Scientist: The target is an AAA domain-containing protein from the Telluria group, possibly a single domain of it: MAKAKKKSSEAAVFIYGPRGVGKTKNAEALMAHYGKSQALDYDHDTKPIPQDAIIFLLEPNPNFPRAIKFEDAMREAGLVE

The starting antibody Fv, numbered sequentially along each chain, is: VH: QVQLTESGPGLVAPSQSLSITCTVSGFSDTYLLDHWVRQPPGKGLEWLVVIRYSGKAFYNSALKSRLSISKDNSKSQVFLKMNSLQTDDTAMYYCARADTIEYWGQGTTLTVSS VL: DIELTQSPATLSVTPGDSVSLSCRASQSVDDLLHWYQQKSHESPRLLIKYANELESGIPSRFSGSGSGTDFTLSINSVETEDFGMYFCQQVNNGRFTFGGGTKLEIK

This is the structural model for those sequences.
């Protein structure tokens, strides 16, 4: 069988969504899906960005163009339909 | 239904300033990126600027000294100002929305002529 | 700044032909490359995001491939409604740029 490569990026995973959508409630399940060991809320003082983290954003940020919309991340993780 | 509508002056003399408003409807929130993009007649697309819900902006570096962007989240409006207009600023001006620039207005024409 | 070079500038085809449009970046943009269609007198329309993800509502005859610096938009069996301009677009360090475009026209 072919050996599946981990996602090529070892960088943090950015997920965006407004307050109250369930980011904290689902953080552990999202960490498990994306292979991350912690989840943090982004602020201006988060430096350096830990590679082993999910970073939650409140809104899209052009500096993090790979950020995943919360609803899409939940669907990808199998946590919603 | 999502809709973006640009409103601007149409015709402006050289050296004057442009002010254009984008009015957005059909979204339940404004947590999306808002862009301005222009297209000179018969030419390609030129990205100008993006503004976040929070008001922080990222500008086309060649034009930054002449551009400013702001928004009024309570009215779902985005405002573009461009100073020191020249004839080569004549173009269709679009507002657009989302991180992958998914939603576009119909555009408003600016002609810079004496 | 990252430049995007699209080729050819114009592509003349007969409906039913299959075609490929090229976009080349001056440095790697990974897969952060998107494709837009613009028909005459219309606003641009997103076709493909992240090099190869077909946008909802776009016909499956459109596809995208590539990563890094070389990207291709393919149209299997061009239909009459497909004629128009095609632009690639990238984002890097908060800055967005478009390619110069390829005009797809009827032969």
């Amino acid at each position: 069988m072919a050996k599946a490569k981990k996602k090529s990026s070892e960088a943090a995973v950015f997920i965006y969504g407004p307050r109250g959508v369930g980011k904290t409630k689902n953080a552990e399940a999202l960490m498990a899906h994306y292979g991350k060991s912690q989840a943090l809320d982004y602020d201006h003082d988060t430096k350096p960005i830990p590679q082993d983290a999910i970073i939650f954003l409140l809104e899209p940020n052009p500096n993090f163009p790979r950020a995943i919309k919360f609803e899409d991340a939940m669907r990808e993780a199998g946590l919603v339909e | 239904q999502v809709q973006l509508t640009e409103s601007g002056p149409g015709l402006v003399a050289p050296s004057q300033s442009l002010s254009i408003t984008c009015t957005v409807s059909g979204f339940s929130d404004t947590y999306l990126l808002d862009h301005w993009v222009r297209q000179p007649p018969g030419k390609g697309l030129e990205w100008l600027v993006v503004i976040r819900y929070s008001g922080k902006a990222f500008y086309n570096s060649a034009l930054k000294s002449r551009l400013s962007i702001s928004k009024d989240n309570s009215k779902s409006q985005v405002f573009l100002k461009m100073n020191s207009l020249q004839t080569d600023d004549t173009a269709m001006y679009y507002c657009a929305r989302a991180d992958t620039i998914e939603y576009w207005g119909q555009g408003t024409t600016l002609t810079v002529s004496s | 700044d990252i430049e995007l070079t699209q080729s050819p500038a114009t592509l003349s085809v007969t409906p039913g032909d299959s075609v490929s449009l090229s976009c080349r970046a001056s440095q790697s943009v990974d897969d952060l490359l998107h494709w837009y269609q613009q028909k005459s007198h219309e606003s641009p329309r997103l076709l493909i995001k992240y090099a190869n993800e077909l946008e909802s509502g776009i016909p499956s005859r459109f596809s995208g491939s590539g990563s890094g610096t070389d990207f291709t938009l393919s149209i299997n069996s061009v239909e009459t409604e497909d004629f128009g301009m095609y632009f690639c677009q990238q984002v890097n360090n908060g800055r967005f740029t478009f390619g110069g475009g390829t005009k797809l026209e009827i032969k």

Colleague: All the structures and effects here are computed predictions, assessed at the binding interface rather than measured.

Scientist: What does the first step, light L32F, do?

Colleague: Predicted binding is far weaker. The leucine rests against target P65 and R66, and with phenylalanine the antibody cannot be placed reliably. The rigid ring may be too bulky for that spot.

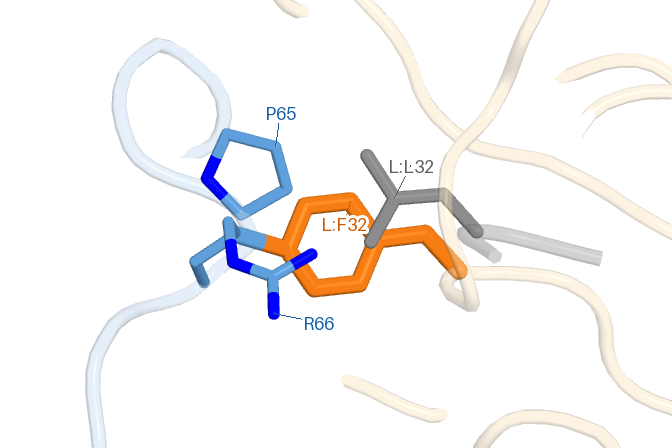
Light L32F is shown beside target P65 and R66, with the old side chain gray, the new one orange and target residues blue. In every panel, a dashed line is a polar contact in that particular model; a bond that most other predictions lack is treated as absent in the text.

Scientist: What about heavy D99W?

Colleague: It ranks far worse than the start. The aspartate, in the third heavy-chain binding loop, hydrogen-bonds to target Y16. The variant gives no dependable complex, so crowding by the much larger tryptophan is only an inference.

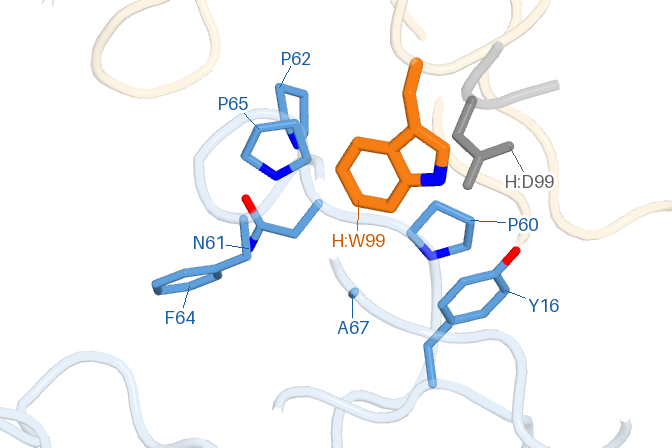
Heavy D99W is shown among target residues including Y16, P60, P62 and P65.

Scientist: And light V91N?

Colleague: Predicted binding is about unchanged. Valine sits against target P65, whereas the polar asparagine only grazes it, and light Y50 loses its hydrogen bond to that proline's backbone. The contacts don't explain why these losses cost so little. The starting design remains the current lead.

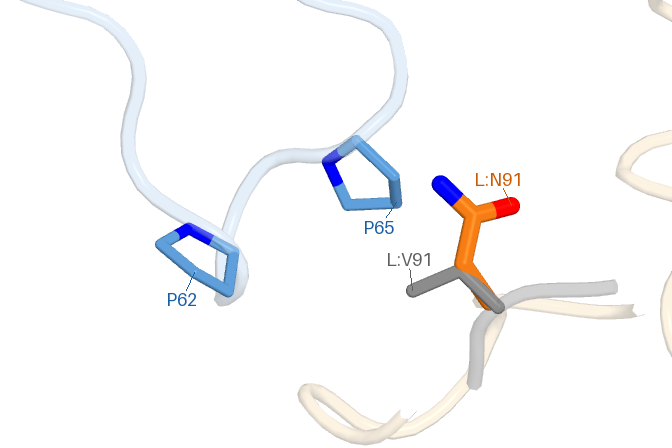
Light V91N is shown near target P62 and P65.

Scientist: How does light D31G fare?

Colleague: It is expected to be a far weaker binder. The aspartate forms a salt bridge with target R66, and with glycine no convincing binding arrangement emerges. Losing the charge pair is a plausible cause, though glycine could also loosen the loop.

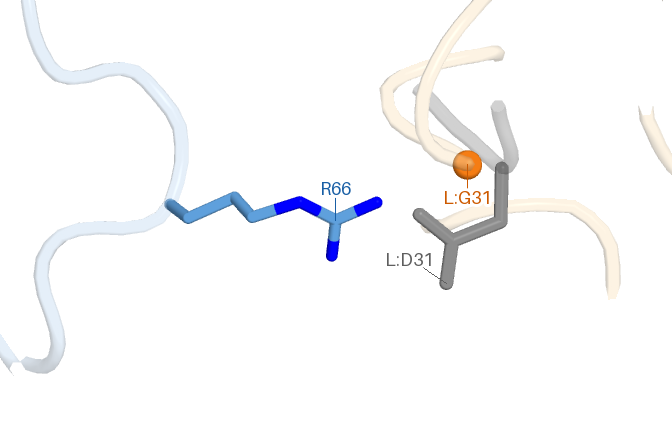
Light D31G is laid onto the earlier design's pose beside target R66.

Scientist: What happens with light Y50D?

Colleague: That is a far poorer predicted binder. Tyrosine donates a hydrogen bond to the backbone of target P65, while the variant's placement is uncertain. Since that bond disappears harmlessly with light V91N, the trouble may instead be replacing a large ring with a short, charged group.

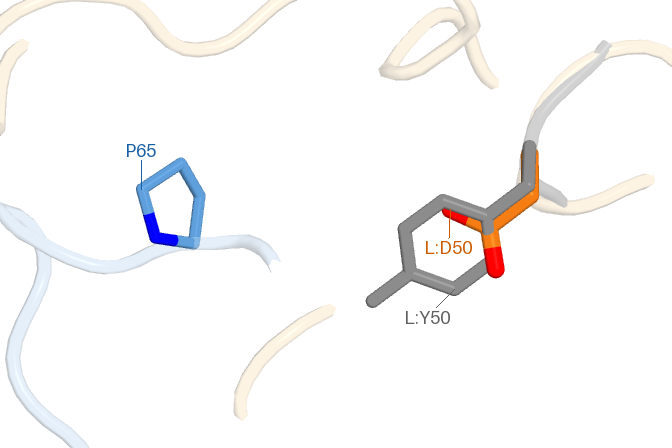
Light Y50D is overlaid on the earlier design's pose next to target P65.

Scientist: What does heavy Y31R/R52N give?

Colleague: Much weaker predicted binding. In the current lead, heavy Y31 leans on target P18. Heavy R52 lies along target E59, N61 and P62, forming a salt bridge with E59 and a hydrogen bond to the P60 backbone. The variant has no reliable geometry, and the effects of the substitutions cannot be separated.

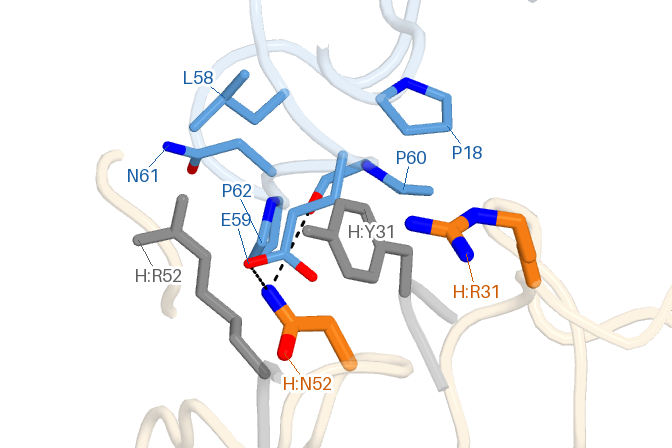
Heavy Y31R/R52N is shown with target P18 and the stretch from L58 to P62.

Scientist: And heavy Y31M alone?

Colleague: This ranks better and becomes the current lead. Methionine keeps the tyrosine's contact with target P18 and also reaches target E59. Its flexible, nonpolar side chain may follow this surface more easily than a flat ring.

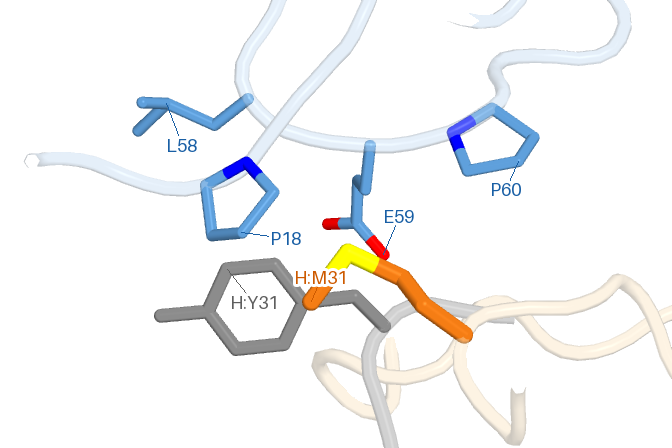
Heavy Y31M is shown with target P18, L58, E59 and P60.

Scientist: On that background, what does heavy R52Q do?

Colleague: Predicted binding is stronger, so it is carried forward with heavy M31. Glutamine gives up the salt bridge to target E59 and the contact with N61, but still lies against E59 and P62 and hydrogen-bonds to the P60 backbone. Heavy V50 now meets target P62 as well. The positive charge appears dispensable, and a smaller side chain that keeps the backbone bond may let the target loop settle closer.

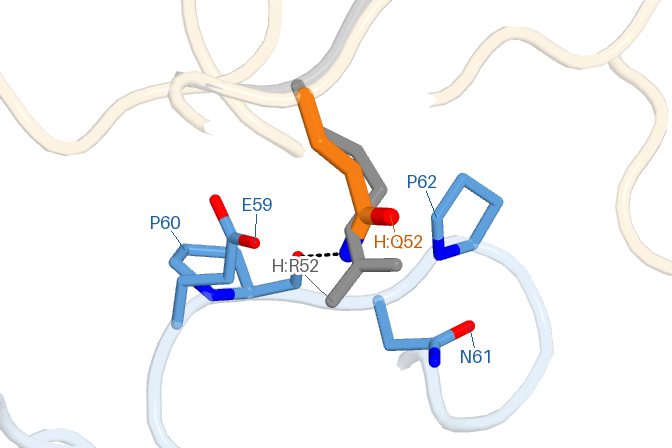
Heavy R52Q is shown along target E59, P60, N61 and P62.

Scientist: How about light D31E/G94I?

Colleague: It ranks far worse than the current lead, where light D31 pairs with target R66 and light G94 skims target P62 and N63. No trustworthy complex is predicted. Glutamate keeps the charge, so its extra length may matter, or isoleucine may not fit where glycine does.

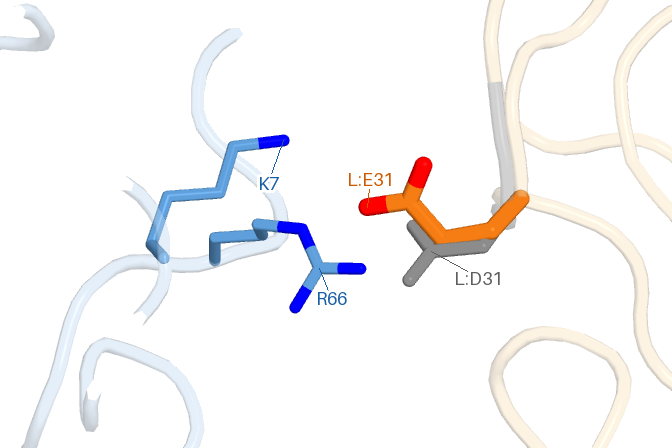
Light D31E is laid onto the earlier design's pose near target K7 and R66.

Scientist: What comes of light F96W?

Colleague: It is a comparable predicted binder and is not kept. Either ring contacts target P62, as suits an aromatic face meeting a proline. Light Y50 gains contact with target P65 while light L32 loses contact with target R66, changes that may offset each other.

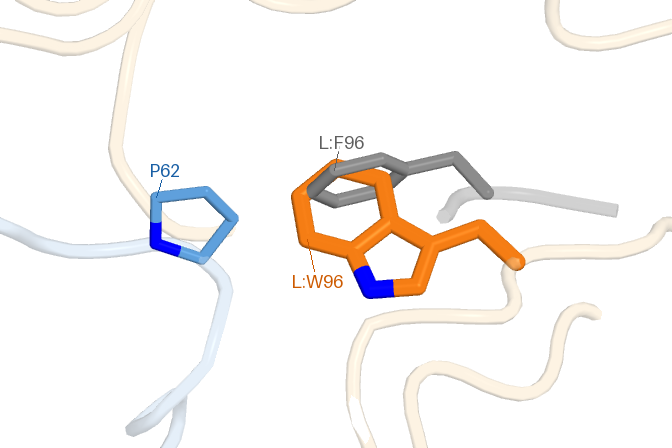
Light F96W is shown beside target P62.

Scientist: What about heavy D29E/Y53F/F58Y?

Colleague: The ranking is about level, so the current lead stays. Either acid at heavy 29 forms a salt bridge with target K69. Heavy 53 bonds to target E59 through its own backbone, which needs no tyrosine hydroxyl. Heavy Y58 keeps the contact with target P62 and adds packing and a hydrogen bond to target N63. Heavy Q52 also reaches target N61, and the light G94 backbone bonds to target N63. Why these additions bring no net gain is unclear.

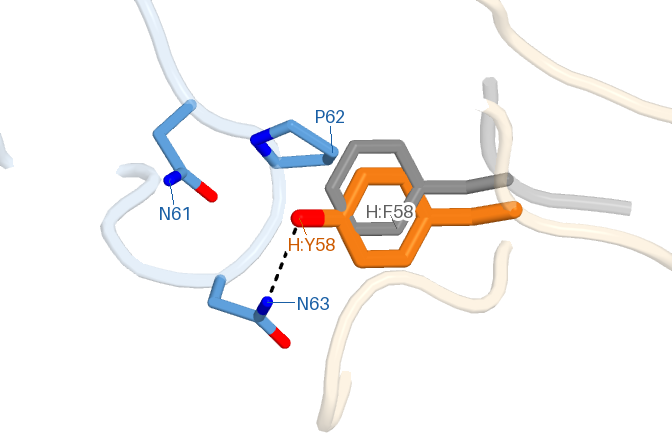
Heavy F58Y is shown with target N61, P62 and N63.

Scientist: And heavy S54Y with light N93T/G94E?

Colleague: That combination is expected to be a weaker binder. Heavy S54 hydrogen-bonds to target E59 through both backbone and side chain. Tyrosine keeps the backbone bond but otherwise just rests against E59, as heavy M31 also does here. Light 93 shifts its faint contact from target N63 to P62, and light 94 still only brushes both. Losing the serine's bond may be the cost, but the light substitutions could contribute.

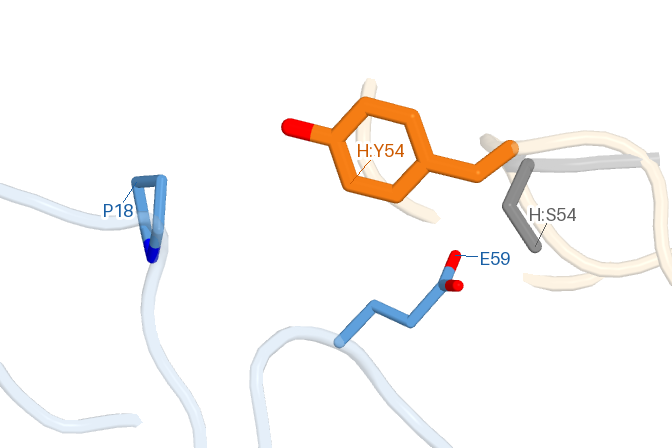
Heavy S54Y is shown near target P18 and E59.

Scientist: What does heavy Q52H do?

Colleague: It makes a far poorer predicted binder, with no well-defined placement. Glutamine fits against target E59 and P62 and, like arginine, bonds to the P60 backbone. Histidine's stiff ring may be unable to fit that space as those flexible side chains do.

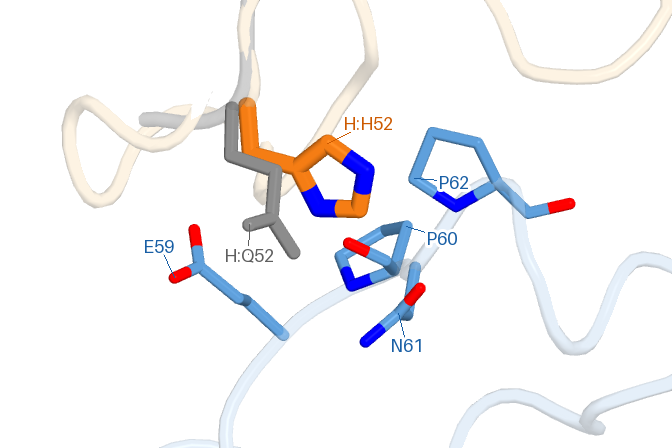
Heavy Q52H is overlaid on the earlier design's pose with target E59 through P62.

Scientist: How does heavy F58Y with light Y50Q/N52D fare?

Colleague: It is expected to be a stronger binder, and all three substitutions enter the current lead. Heavy Y58 stays against target P62 and hydrogen-bonds to target N63. Again heavy Q52 reaches target N61 and the light G94 backbone bonds to target N63. Light Q50 drops the bond to target P65 and has no consistent partner, while light 52, previously without one, forms a salt bridge with target K5.

An acid suits the target's lysine-rich N-terminal stretch. Still, no substitution is isolated here, and heavy F58Y also appears in an earlier combination that ranks level.

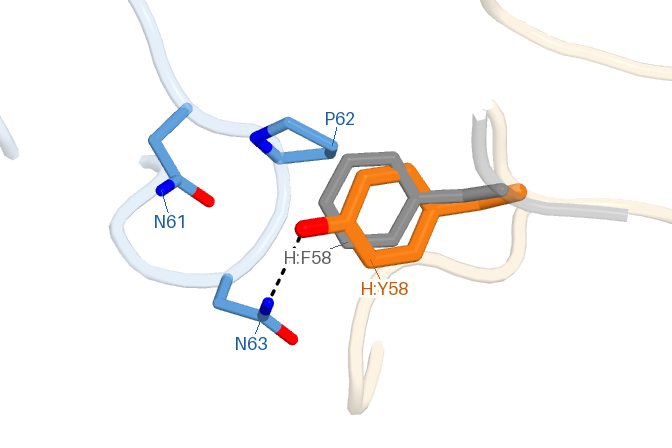
Heavy F58Y is shown alongside target N61, P62 and N63.

Scientist: What happens with heavy D29W?

Colleague: Predicted binding is weaker. The salt bridge to target K69 disappears, and tryptophan lies against target P18 instead. Heavy M31 loses P18 and meets target E59. The design seems to sacrifice a charge pair for a contact that methionine already supplies.

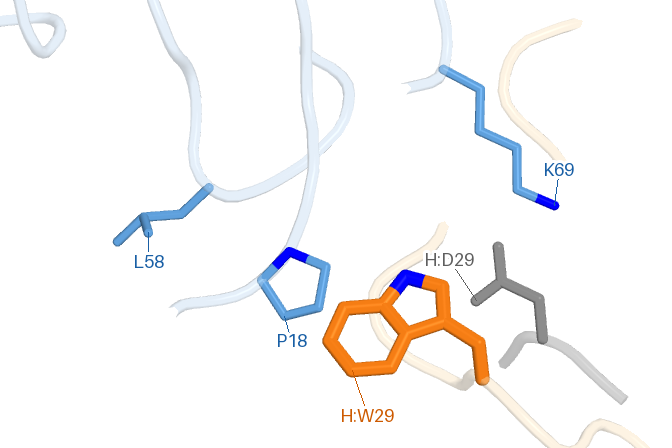
Heavy D29W is shown with target P18, L58 and K69.

Scientist: And heavy D99T with light V91N?

Colleague: The pair gives a better predicted binder and is carried forward. Heavy D99, which by now sits against target P60, becomes a threonine against target P65. Light 91 goes from firm contact with P65 to grazing target P62 and P65. The hydrogen bonds from heavy Y58 and light G94 to target N63 are lost.

A small, uncharged side chain may suit this proline-rich surface better than an acid. Light V91N alone makes little difference in the starting design, which hints at the threonine, but the background differs and the two may cooperate.

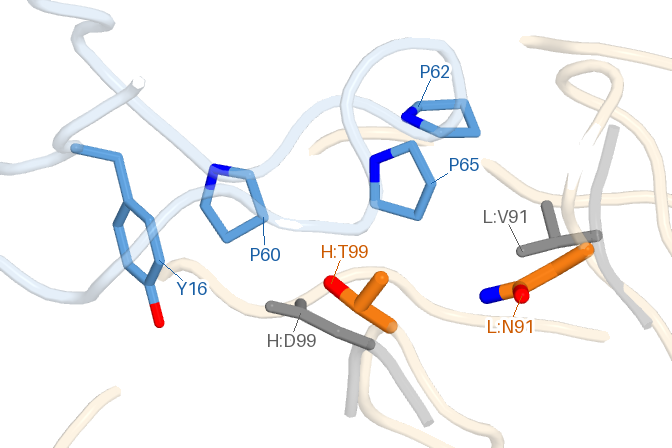
Heavy D99T and light V91N are shown with target Y16, P60, P62 and P65.

Scientist: What about heavy Q52T with light Q50W?

Colleague: It ranks about the same, leaving the current lead in place. Threonine hydrogen-bonds to target E59 but loses glutamine's packing along the loop and its bond to the target P60 backbone. At light 50, tryptophan covers target P65 and R66, whereas glutamine hardly reaches R66. Heavy M31 also gains contact with target P60. These gains may balance a loss at heavy 52.

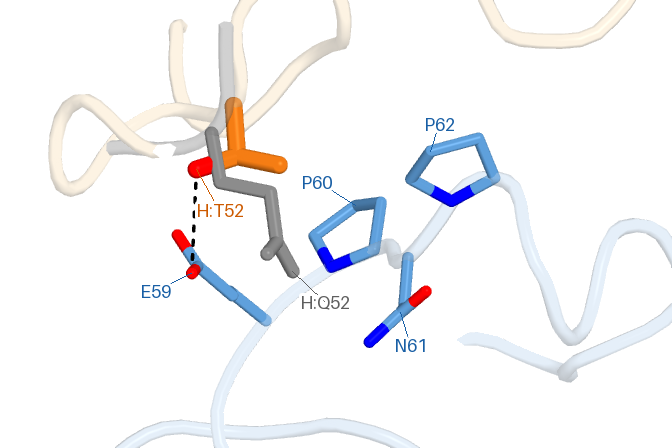
Heavy Q52T is shown along target E59, P60, N61 and P62.

Scientist: Which design is best overall?

Colleague: The one carrying heavy Y31M/R52Q/F58Y/D99T and light Y50Q/N52D/V91N. It ranks far better than the start, and its interface is confidently predicted. Its sequence is: VH: QVQLTESGPGLVAPSQSLSITCTVSGFSDTMLLDHWVRQPPGKGLEWLVVIQYSGKAYYNSALKSRLSISKDNSKSQVFLKMNSLQTDDTAMYYCARATTIEYWGQGTTLTVSS VL: DIELTQSPATLSVTPGDSVSLSCRASQSVDDLLHWYQQKSHESPRLLIKQADELESGIPSRFSGSGSGTDFTLSINSVETEDFGMYFCQQNNNGRFTFGGGTKLEIK

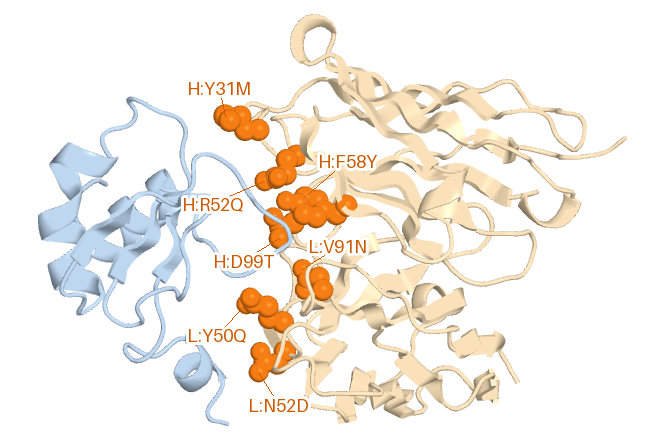
The whole final complex is shown with the target pale blue, the binder pale orange and side chains that differ from the start as orange spheres.

Scientist: So what does this target want from a binder?

Colleague: The predictions favor a close fit around the target's proline-rich loop from E59 to R66. Nonpolar and aromatic side chains at heavy L33, V50 and Y58 and light F96 surround target P62, while the modestly sized heavy T99 and light L32 meet target P65. At heavy 31, flexible methionine is preferred to tyrosine against target P18.

For polar contacts, they favor glutamine at heavy 52, bonding to the target P60 backbone, with target E59 held by the backbones of heavy 53 and 54 and the serine hydroxyl at heavy 54. Acids at heavy 29 and light 31 pair with target K69 and R66, respectively.

They disfavor removing those acids, placing aspartate at light 50, or introducing rings such as phenylalanine at light 32, tryptophan at heavy 99 and histidine at heavy 52. Extra polar bonds are no guarantee: the best predicted binder does without the hydrogen bonds to target N63 and the original salt bridge to target E59.